Target, zebrafish Band 4.1-like protein 4 (epb41l4a): FYCEVLLLDESKLILTTQQQGIKKSTRGSVVLDYVFSHVNLAETEYFGVRYCDRSHQTFWLDPSKTLAEHKDLIATGPPYTLYFGVKFYAEDPGKLKEEITRYQFFLQVKQDVLQGRLPCAFNISAQLAALAIQSELGDYDPYKHTAGYVSEYRFVPDQKEDLEDSIEQIHKTLLGQVPAEAENNYLAIAKTLEMYGVDLHPVFGEKQAEYFLGLTPVGVVVYKNKTQVGKYFWPRITKVYFKETQFELRVLGRDCNETSFFFDAASKTACKNLWKCCVEHHTFFRMPE

Starting nanobody, numbered sequentially along the chain: ELQLVESGGGLVQAGGSLTVSCAASGFTFSYYAMGWSRQAPGKERELVAGITSGGYTYYADTVKGRFTISRDNAKNTLYLQMNSLKPEDTAMYYCAAGDEGTYTIHPDEYDYWGQGTQVTVSG

This is the structural model for those sequences.
């Protein structure tokens, strides 16, 4: 067994039979514990380890199953590639108890912005990138930070010179912010963005209309053409069910009547994964509003 | 033929503990969501606890922190550990099984039921 776990700081943790005794019969929880120990996390409930199948679908490693029971993972290797990340996004990451937990959230959200999963307007992109630069480089120093220094770094998918100029100007205003403070300020802004903590799953409605279901810290959001067309808070969700490719979400209305919404996933595997992720979110985020 | 047989009920003093069990046969146990419901005299059945085929658990508010549901897929057995029992917990306790992937707060949406085991809490 040979596995690379990609961490959020772009480093790798190598796990092998020879060094850790990890075999296909090893439970996912053992792999998770190695990763959590390596990054020194105590608040582990927010985090997981993902893998991609040959069809580019992503799955969370199940701590209760053996590695062999993850058939879509096993089919990809050896070697295997796993991705450490935030599974459940805290609604307010500033309330996380430990700085190391907030740091890992910062790294995850920075990656989300860079990969385009967390869209930001120009002014927000500049503010976030300036806070990221402040965390990495410290205070602006005209001796060290010569013309064009921002261009050495990537913060957003389409990073043009006008954005980089704005980032530099904001960086100059952040004097005295220590790395942990800048990272917390980054998260305070990012948590207010519409797509913060949203796990998107493609589905089809009536007449094969394309939608996305977003699993979020507050509930399930239905998207059509990048627009929210429905939002159902976790406390109002009374049933989550699937059979074959059909997914059912039942919600309790303010009138105490229940309504079921039906969607089709692209495959049985995608449907089961959507269901599993939805149940996991419901269990974690049981709070109203 | 699918069968669910509950056992372990009995008389217990308030504040005490009891474990009830459900032996399952006639189907592939690991593919089914399992649950416990109860019916007190003169009341409707209510879901007490559930566990999906993937191991995710759910509890009624009235038993959270006191009851623990678990399953042993190797022995085809469902358990309910009941601690800090109250007279209000007196009821007939039923084992239930539903389709794979069922996650519901409604006990009547389970397909199969046992005969029940009586739990009586005195004092």
């Amino acid at each position: 067994f040979y596995c690379e776990v990609l961490l959020l700081d772009e480093s790798k943790l190598i796990l092998t039979t020879q060094q850790q005794g990890i075999k296909k019969s090893t439970r996912g929880s053992v792999v998770l514990d190695y990763v959590f120990s390596h990054v020194n996390l105590a608040e582990t409930e927010y985090f997981g380890v993902r893998y991609c199948d040959r069809s580019h679908q992503t799955f969370w490693l199940d701590p209760s199953k053996t590695l062999a029971e993850h058939k879509d993972l096993i089919a990809t290797g050896p070697p295997y590639t796993l991705y450490f990340g935030v599974k459940f996004y805290a609604e307010d990451p500033g309330k996380l108890k430990e700085e190391i937990t907030r740091y890992q959230f910062f790294l995850q959200v920075k990656q989300d912005v860079l990969q385009g999963r967390l869209p930001c307007a120009f002014n927000i992109s500049a503010q976030l990138a300036a806070l990221a630069i402040q965390s990495e480089l410290g205070d602006y120093d005209p001796y060290k930070h010569t013309a064009g220094y921002v261009s050495e770094y990537r913060f957003v998918p389409d990073q043009k010179e006008d954005l980089e100029d704005s980032i530099e100007q904001i960086h100059k205003t952040l004097l005295g912010q220590v790395p942990a403070e800048a990272e917390n300020n980054y998260l305070a802004i990012a948590k207010t963005l519409e797509m913060y903590g949203v796990d998107l799953h493609p589905v089809f409605g009536e007449k094969q209309a394309e939608y996305f279901l977003g699993l979020t810290p507050v509930g399930v959001v239905v998207y059509k053409n990048k627009t929210q067309v429905g939002k159902y808070f976790w406390p109002r969700i009374t049933k989550v069910y699937f059979k074959e490719t059909q997914f059912e979400l039942r919600v309790l209305g303010r009138d105490c009547n229940e309504t079921s919404f039906f969607f089709d996933a692209a495959s049985k595997t995608a449907c089961k994964n959507l269901w599993k992720c939805c149940v996991e979110h419901h269990t974690f985020f049981r709070m109203p509003e | 033929e699918l069968q669910l047989v509950e056992s372990g009920g009995g008389l217990v003093q308030a504040g005490g503990s009891l474990t009830v069990s459900c032996a399952a046969s006639g189907f592939t146990f690991s593919y089914y969501a399992m649950g416990w419901s109860r019916q007190a005299p003169g009341k409707e059945r209510e879901l007490v606890a559930g566990i999906t085929s993937g191991g995710y658990t759910y509890y009624a508010d009235t038993v959270k922190g006191r009851f623990t549901i678990s399953r042993d897929n190797a022995k085809n057995t469902l358990y309910l550990q009941m601690n800090s029992l109250k007279p209000e917990d007196t009821a007939m306790y039923y084992c239930a099984a539903g389709d794979e992937g069922t996650y519901t707060i409604h006990p009547d949406e389970y397909d199969y039921w046992g005969q029940g085991t009586q739990v009586t809490v005195s004092g």

All structures and binding effects described here are computational predictions, not measurements.

## Variant 1: Tyr103Thr and Thr104Leu

The starting nanobody, our first parent sequence, cannot be placed reliably on the target, so its contacts are unknown. What happens when its CDR3 loop receives Tyr103Thr and Thr104Leu?

Result: Predicted binding remains just as poor, and the parent sequence stays. Removing a ring and adding a hydrophobic neighbor still yields no defined binding mode.

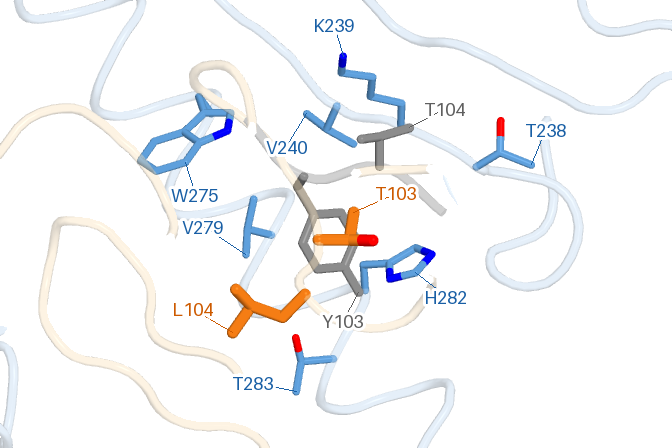
Tyr103Thr and Thr104Leu, with old side chains in gray, new ones in orange and target residues, including Thr238, Val240 and His282, in blue. Each close-up shows one of several predicted models, with close polar atoms joined by dashes; the description keeps to bonds found in a majority of the models.

## Variant 2: Tyr31Asp and Lys64Ser

Binder Tyr31 in CDR1 and Lys64 in the framework likewise have no assignable contacts. How do Tyr31Asp and Lys64Ser, which both lower the net charge, affect binding?

Result: The pair is predicted to improve binding greatly and is carried forward. The nanobody now has a defined position, yet neither new residue touches the target consistently, so direct contacts do not explain the gain.

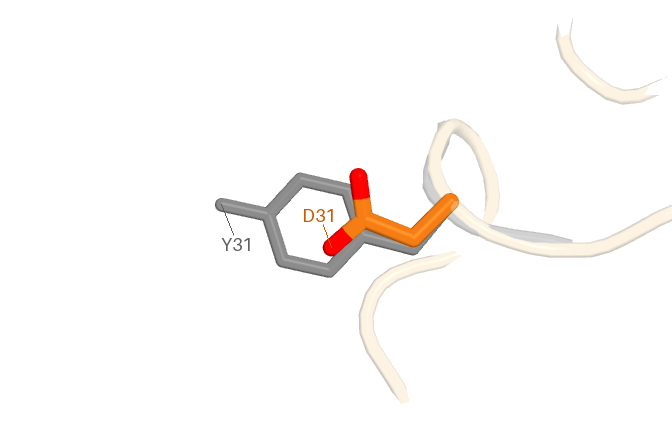
Tyr31Asp, with no target residue near enough to be drawn.

## Variant 3: Gly54Ser and Ser64Lys

Neither Gly54 in CDR2 nor framework Ser64 keeps contact with the target. What follows from adding a hydroxyl with Gly54Ser and restoring a charge with Ser64Lys?

Result: Predicted binding is essentially unchanged, and the parent sequence is retained. Ser54 grazes target Lys276, while Lys64 lies near the similarly charged target Arg286. Both encounters may be too marginal to matter.

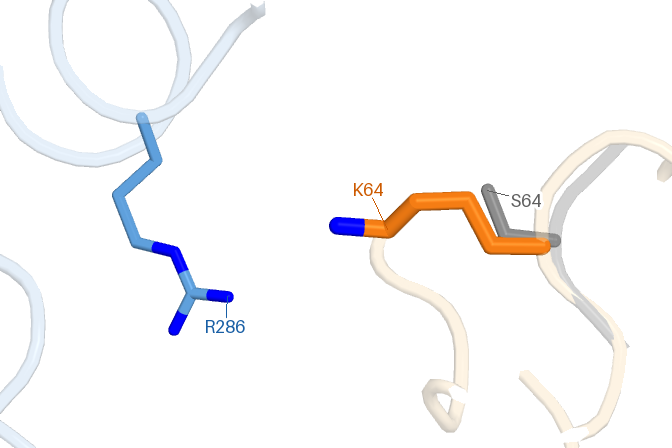
Ser64Lys beside target Arg286.

## Variant 4: Tyr56Arg

Tyr56 in CDR2 rests against target Val279 and Glu280 and hydrogen-bonds to the latter. How does this helical patch respond to Tyr56Arg?

Result: The variant is predicted to bind more weakly and is set aside. Arg56 forms a salt bridge with target Glu280 and packs against Val279, Glu280 and Thr283, and binder Tyr103 also gains packing against Thr283. However, the arginine approaches target Lys87. Repulsion there, or the cost of partly burying a charge, may outweigh the new bridge.

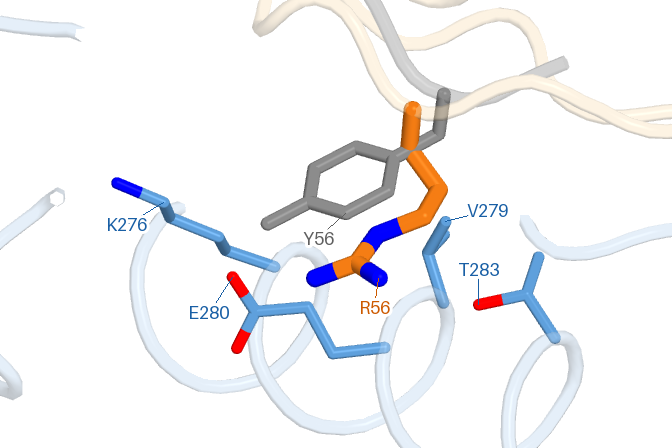
Tyr56Arg with target Lys276, Val279, Glu280 and Thr283.

## Variant 5: Ser64Lys and Asp108Glu

Like framework Ser64, Asp108 in CDR3 has no regular partner on the target. Does combining Ser64Lys with the longer acid of Asp108Glu matter?

Result: The complex is predicted to be about as stable as before, so neither edit is kept. Lys64 brushes target Arg286, Met287 and Pro288, and binder Tyr58 settles against target His282, apparently to little effect. Glu108 finds no lasting partner.

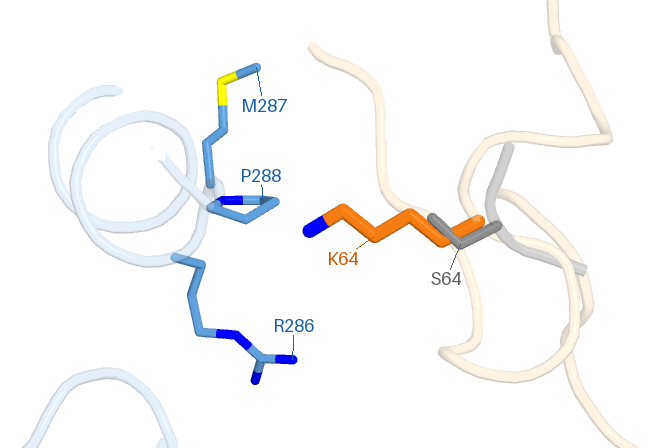
Ser64Lys near target Arg286, Met287 and Pro288.

## Variant 6: Gly54Ser, Ser64Lys and Asp108Glu

In the parent sequence, positions 54, 64 and 108 all lack stable target contacts. What if Gly54Ser, Ser64Lys and Asp108Glu come together?

Result: No appreciable change in binding is predicted, and the parent sequence stands. Ser54 skims target Trp275 and Lys276, Lys64 nears target Arg286, and Glu108 stays unengaged. Binder His106 loses its packing against target Glu258. Since every variant restoring Lys64 holds level, serine seems dispensable there.

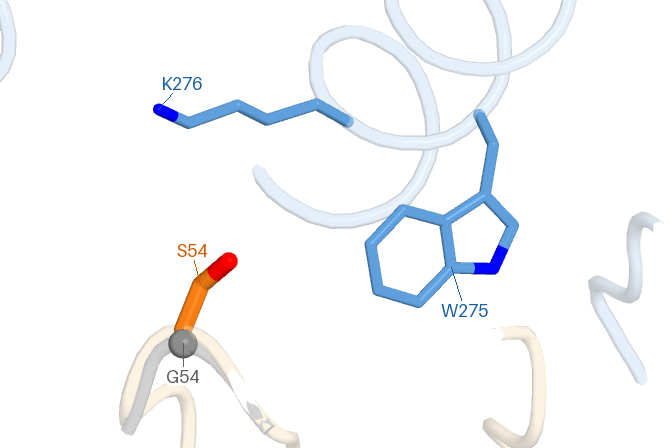
Gly54Ser with target Trp275 and Lys276.

## Variant 7: Gly54Glu, Tyr58Trp and Asp108Glu

Gly54Glu adds an acid to CDR2, Tyr58Trp enlarges a nearby ring, and Asp108Glu lengthens a CDR3 side chain. None of the outgoing residues engages the target steadily. What should we expect?

Result: This variant is expected to be a stronger binder and becomes the parent sequence. Glu54 forms salt bridges with target Lys65, Lys272 and Lys276 and packs against Lys276, which plausibly offsets its proximity to target Asp62. Trp58 lies against target Thr238 and His282, while Glu108 remains free. Charge pairing and aromatic packing may both contribute, but neither is tested alone.

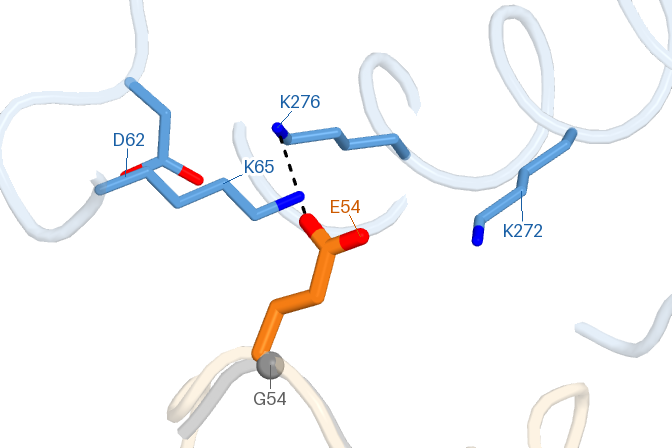
Gly54Glu among target Asp62, Lys65, Lys272 and Lys276.

## Variant 8: Tyr56Gln, Tyr103Val and Ile105His

In CDR3, Tyr103 and Ile105 pair backbone to backbone with target strand residues Val240 and Thr238, respectively, and pack against them. Tyr103 also leans on target Val279 and His282 and hydrogen-bonds to His282 and Thr283. Binder Tyr56 still contacts target Val279 and Glu280. What do Tyr56Gln, Tyr103Val and Ile105His do?

Result: The edits are predicted to destabilize the complex severely and are discarded. The nanobody can no longer be positioned with confidence. Valine probably cannot span strand and helix as Tyr103 does, although any of the three edits could be responsible.

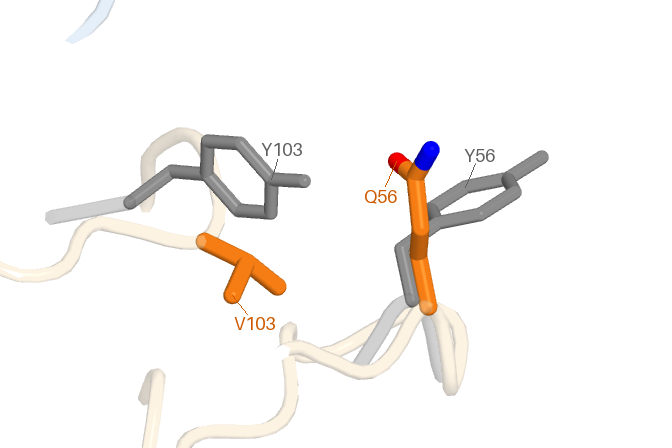
Tyr103Val and Tyr56Gln, with the old binder overlaid on the new pose and no target residue close enough to draw.

## Variant 9: Gly50Tyr, Tyr56Ala and Trp58Tyr

Within CDR2, Gly50 has no persistent contact, Tyr56 meets target Val279 and Glu280, and Trp58 meets target Thr238 and His282. How does redistributing bulk through Gly50Tyr, Tyr56Ala and Trp58Tyr play out?

Result: The combination is predicted to impair binding and is dropped. Tyr50 finds no partner, Ala56 only grazes target Val279 and Thr283, and Tyr58 rests on target Arg286. Binder Glu54 gains packing against target Trp275, but hydrogen bonds from Tyr103 to target Thr283 and from Thr104 to the target Thr238 backbone disappear. These losses, with thinner packing at position 56, may explain the decline.

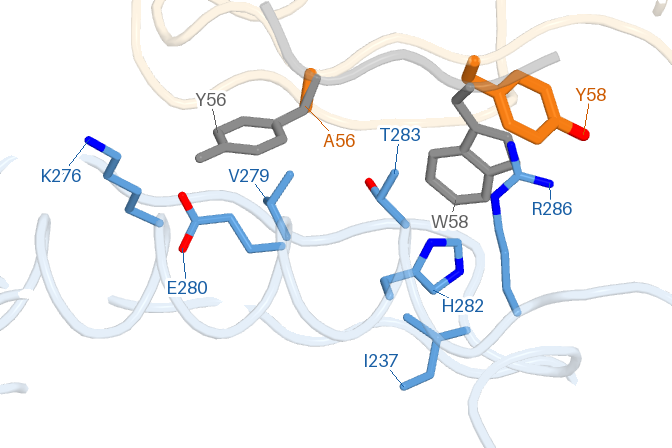
Tyr56Ala and Trp58Tyr with target residues including Val279, Glu280, His282 and Arg286.

## Variant 10: Edits across CDR2 and CDR3

Binder Tyr56 and Trp58 hold the parent contacts just described, whereas Gly50, Gly55 and Glu108 have no consistent ones. What is the effect of Gly50Met, Gly55Arg, Tyr56Ser, Trp58Tyr and Glu108Asp?

Result: The variant is predicted to bind slightly more tightly and becomes the parent sequence. Tyr58 packs against target His282 and Arg286. Ser56 lightly touches target Val279, Glu280 and Thr283, Arg55 brushes target Ser64, and Met50 and Asp108 stay unengaged.

Binder Glu54 gains packing against target Lys272 and Trp275, and target Thr283 now hydrogen-bonds to the backbone of binder Thr57 instead of Tyr103. CDR2 may be seated more closely, though no single edit can be credited.

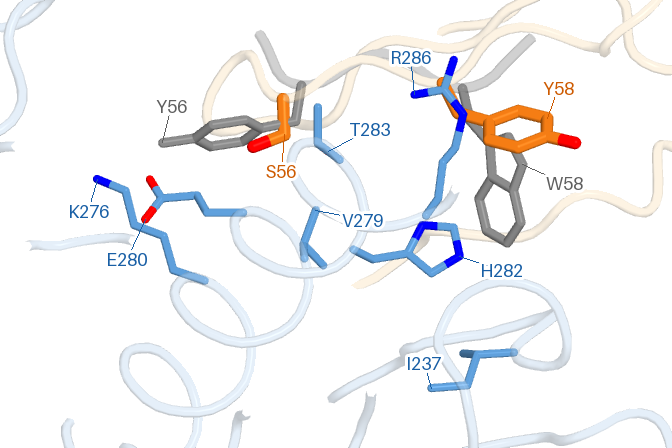
Trp58Tyr and Tyr56Ser with target residues including Val279, His282, Thr283 and Arg286.

## Variant 11: Ser53Thr, Ser56Ala and Asp108Glu

In CDR2, Ser53 just reaches target Trp275, and Ser56 skims target Val279, Glu280 and Thr283. Binder Asp108 has no steady partner. Do the conservative edits Ser53Thr, Ser56Ala and Asp108Glu register?

Result: A slightly weaker binder is expected, so the parent sequence remains. Thr53 still grazes Trp275, Ala56 brushes only Val279 and Thr283, and Glu108 stays free. Binder Glu54 loses packing against target Lys272, a possible source of the small penalty.

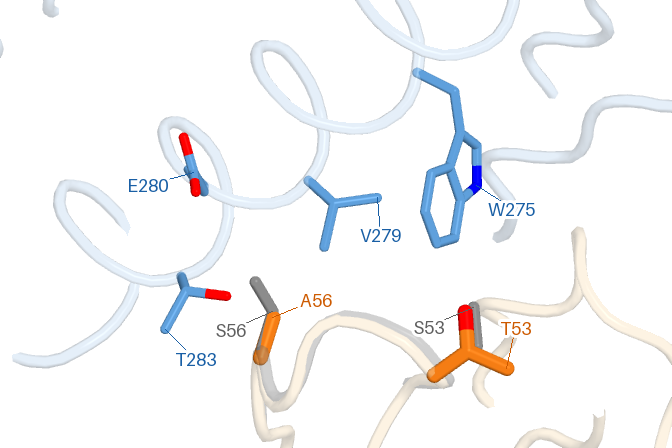
Ser56Ala and Ser53Thr with target Trp275, Val279, Glu280 and Thr283.

## Variant 12: Ser56Val

Binder Ser56 makes only glancing contact with target Val279, Glu280 and Thr283. What happens when Ser56Val alone puts a branched hydrophobic group there?

Result: The edit is predicted to impair binding slightly and is not kept. Val56 packs against all three residues, so more contact is not automatically favorable. Perhaps valine constrains the loop or shields Glu280 from water without offering a polar partner.

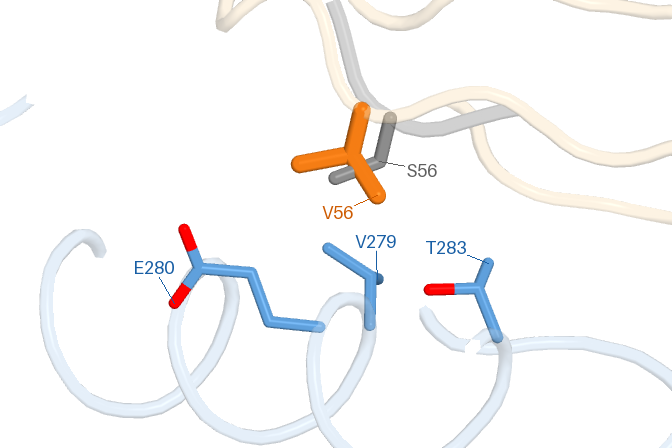
Ser56Val with target Val279, Glu280 and Thr283.

## Variant 13: Ile105Met

Ile105 in CDR3 packs against target Thr238 and shares a backbone hydrogen bond with it. How does the more flexible side chain of Ile105Met fare?

Result: Predicted binding stays about level, and the parent sequence is unchanged. Met105 retains only a light touch on Thr238, while target Thr283 switches its hydrogen bond from binder Thr57 to Tyr103. The interface seems able to absorb this local loosening.

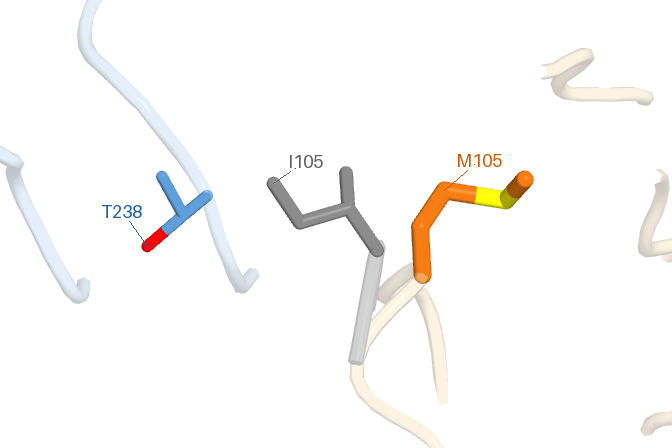
Ile105Met beside target Thr238.

## Variant 14: Ser56Ala and Ile105Met

Binder Ser56 skims the target helix around Val279, and Ile105 holds the target strand at Thr238. What comes of pairing Ser56Ala with Ile105Met?

Result: The variant is expected to bind about as well as the parent sequence and is not adopted. Ala56 grazes target Val279 and Thr283, and Met105 grazes Thr238. Thr283 again trades binder Thr57 for Tyr103, and binder Tyr58 gains a hydrogen bond to target Arg286. Comparison with Ile105Met alone suggests that the Ser56 hydroxyl matters little here.

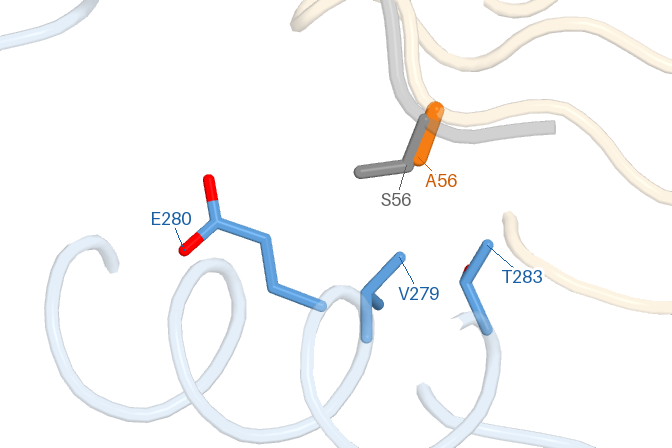
Ser56Ala with target Val279, Glu280 and Thr283.

## What the predictions favor

Variant 10 is the best design overall and is predicted to bind far more tightly than the start. Its net edits are Tyr31Asp, Gly50Met, Gly54Glu, Gly55Arg, Tyr56Ser and Lys64Ser.

Final sequence: ELQLVESGGGLVQAGGSLTVSCAASGFTFSDYAMGWSRQAPGKERELVAMITSERSTYYADTVSGRFTISRDNAKNTLYLQMNSLKPEDTAMYYCAAGDEGTYTIHPDEYDYWGQGTQVTVSG

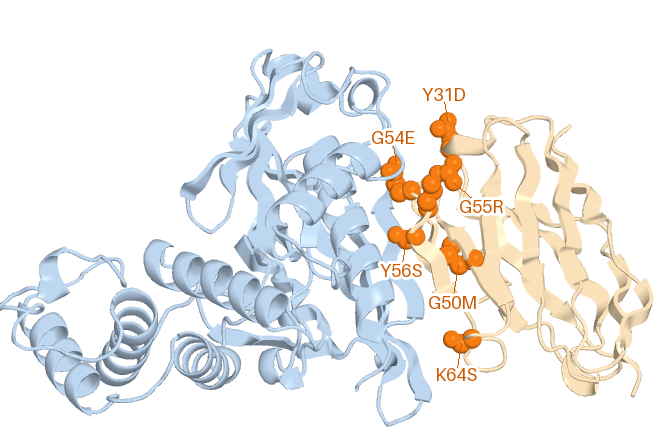
The final complex, with the target in pale blue, the binder in pale orange and side chains that differ from the start as orange spheres.

The predictions favor a CDR3 that pairs with the target's strand, joining the backbones of binder Gly101, Tyr103 and Ile105 to target Phe242, Val240 and Thr238. An aromatic residue at 103 also reaches the adjoining helix, while 105 accepts isoleucine or methionine. Polar side chains add hydrogen bonds, from binder Asp99, Thr104 and His106 to target Tyr241, the Thr238 backbone and Glu258, respectively.

Acids suit this largely basic site. Binder Glu54 meets target Lys65, Lys272 and Lys276, Glu100 meets target Lys272, and Glu109 meets target Lys239 and Arg250. CDR2 covers the helix, with Thr52 on target Trp275, the Thr57 backbone bonded to target Thr283, and an aromatic residue at 58 on target His282. Position 56 accommodates tyrosine or serine, depending on its neighbors.

The predictions argue against arginine at binder position 56 and, mildly, against valine there. Above all, they disfavor replacing Tyr56, Tyr103 and Ile105 together with smaller or more polar residues.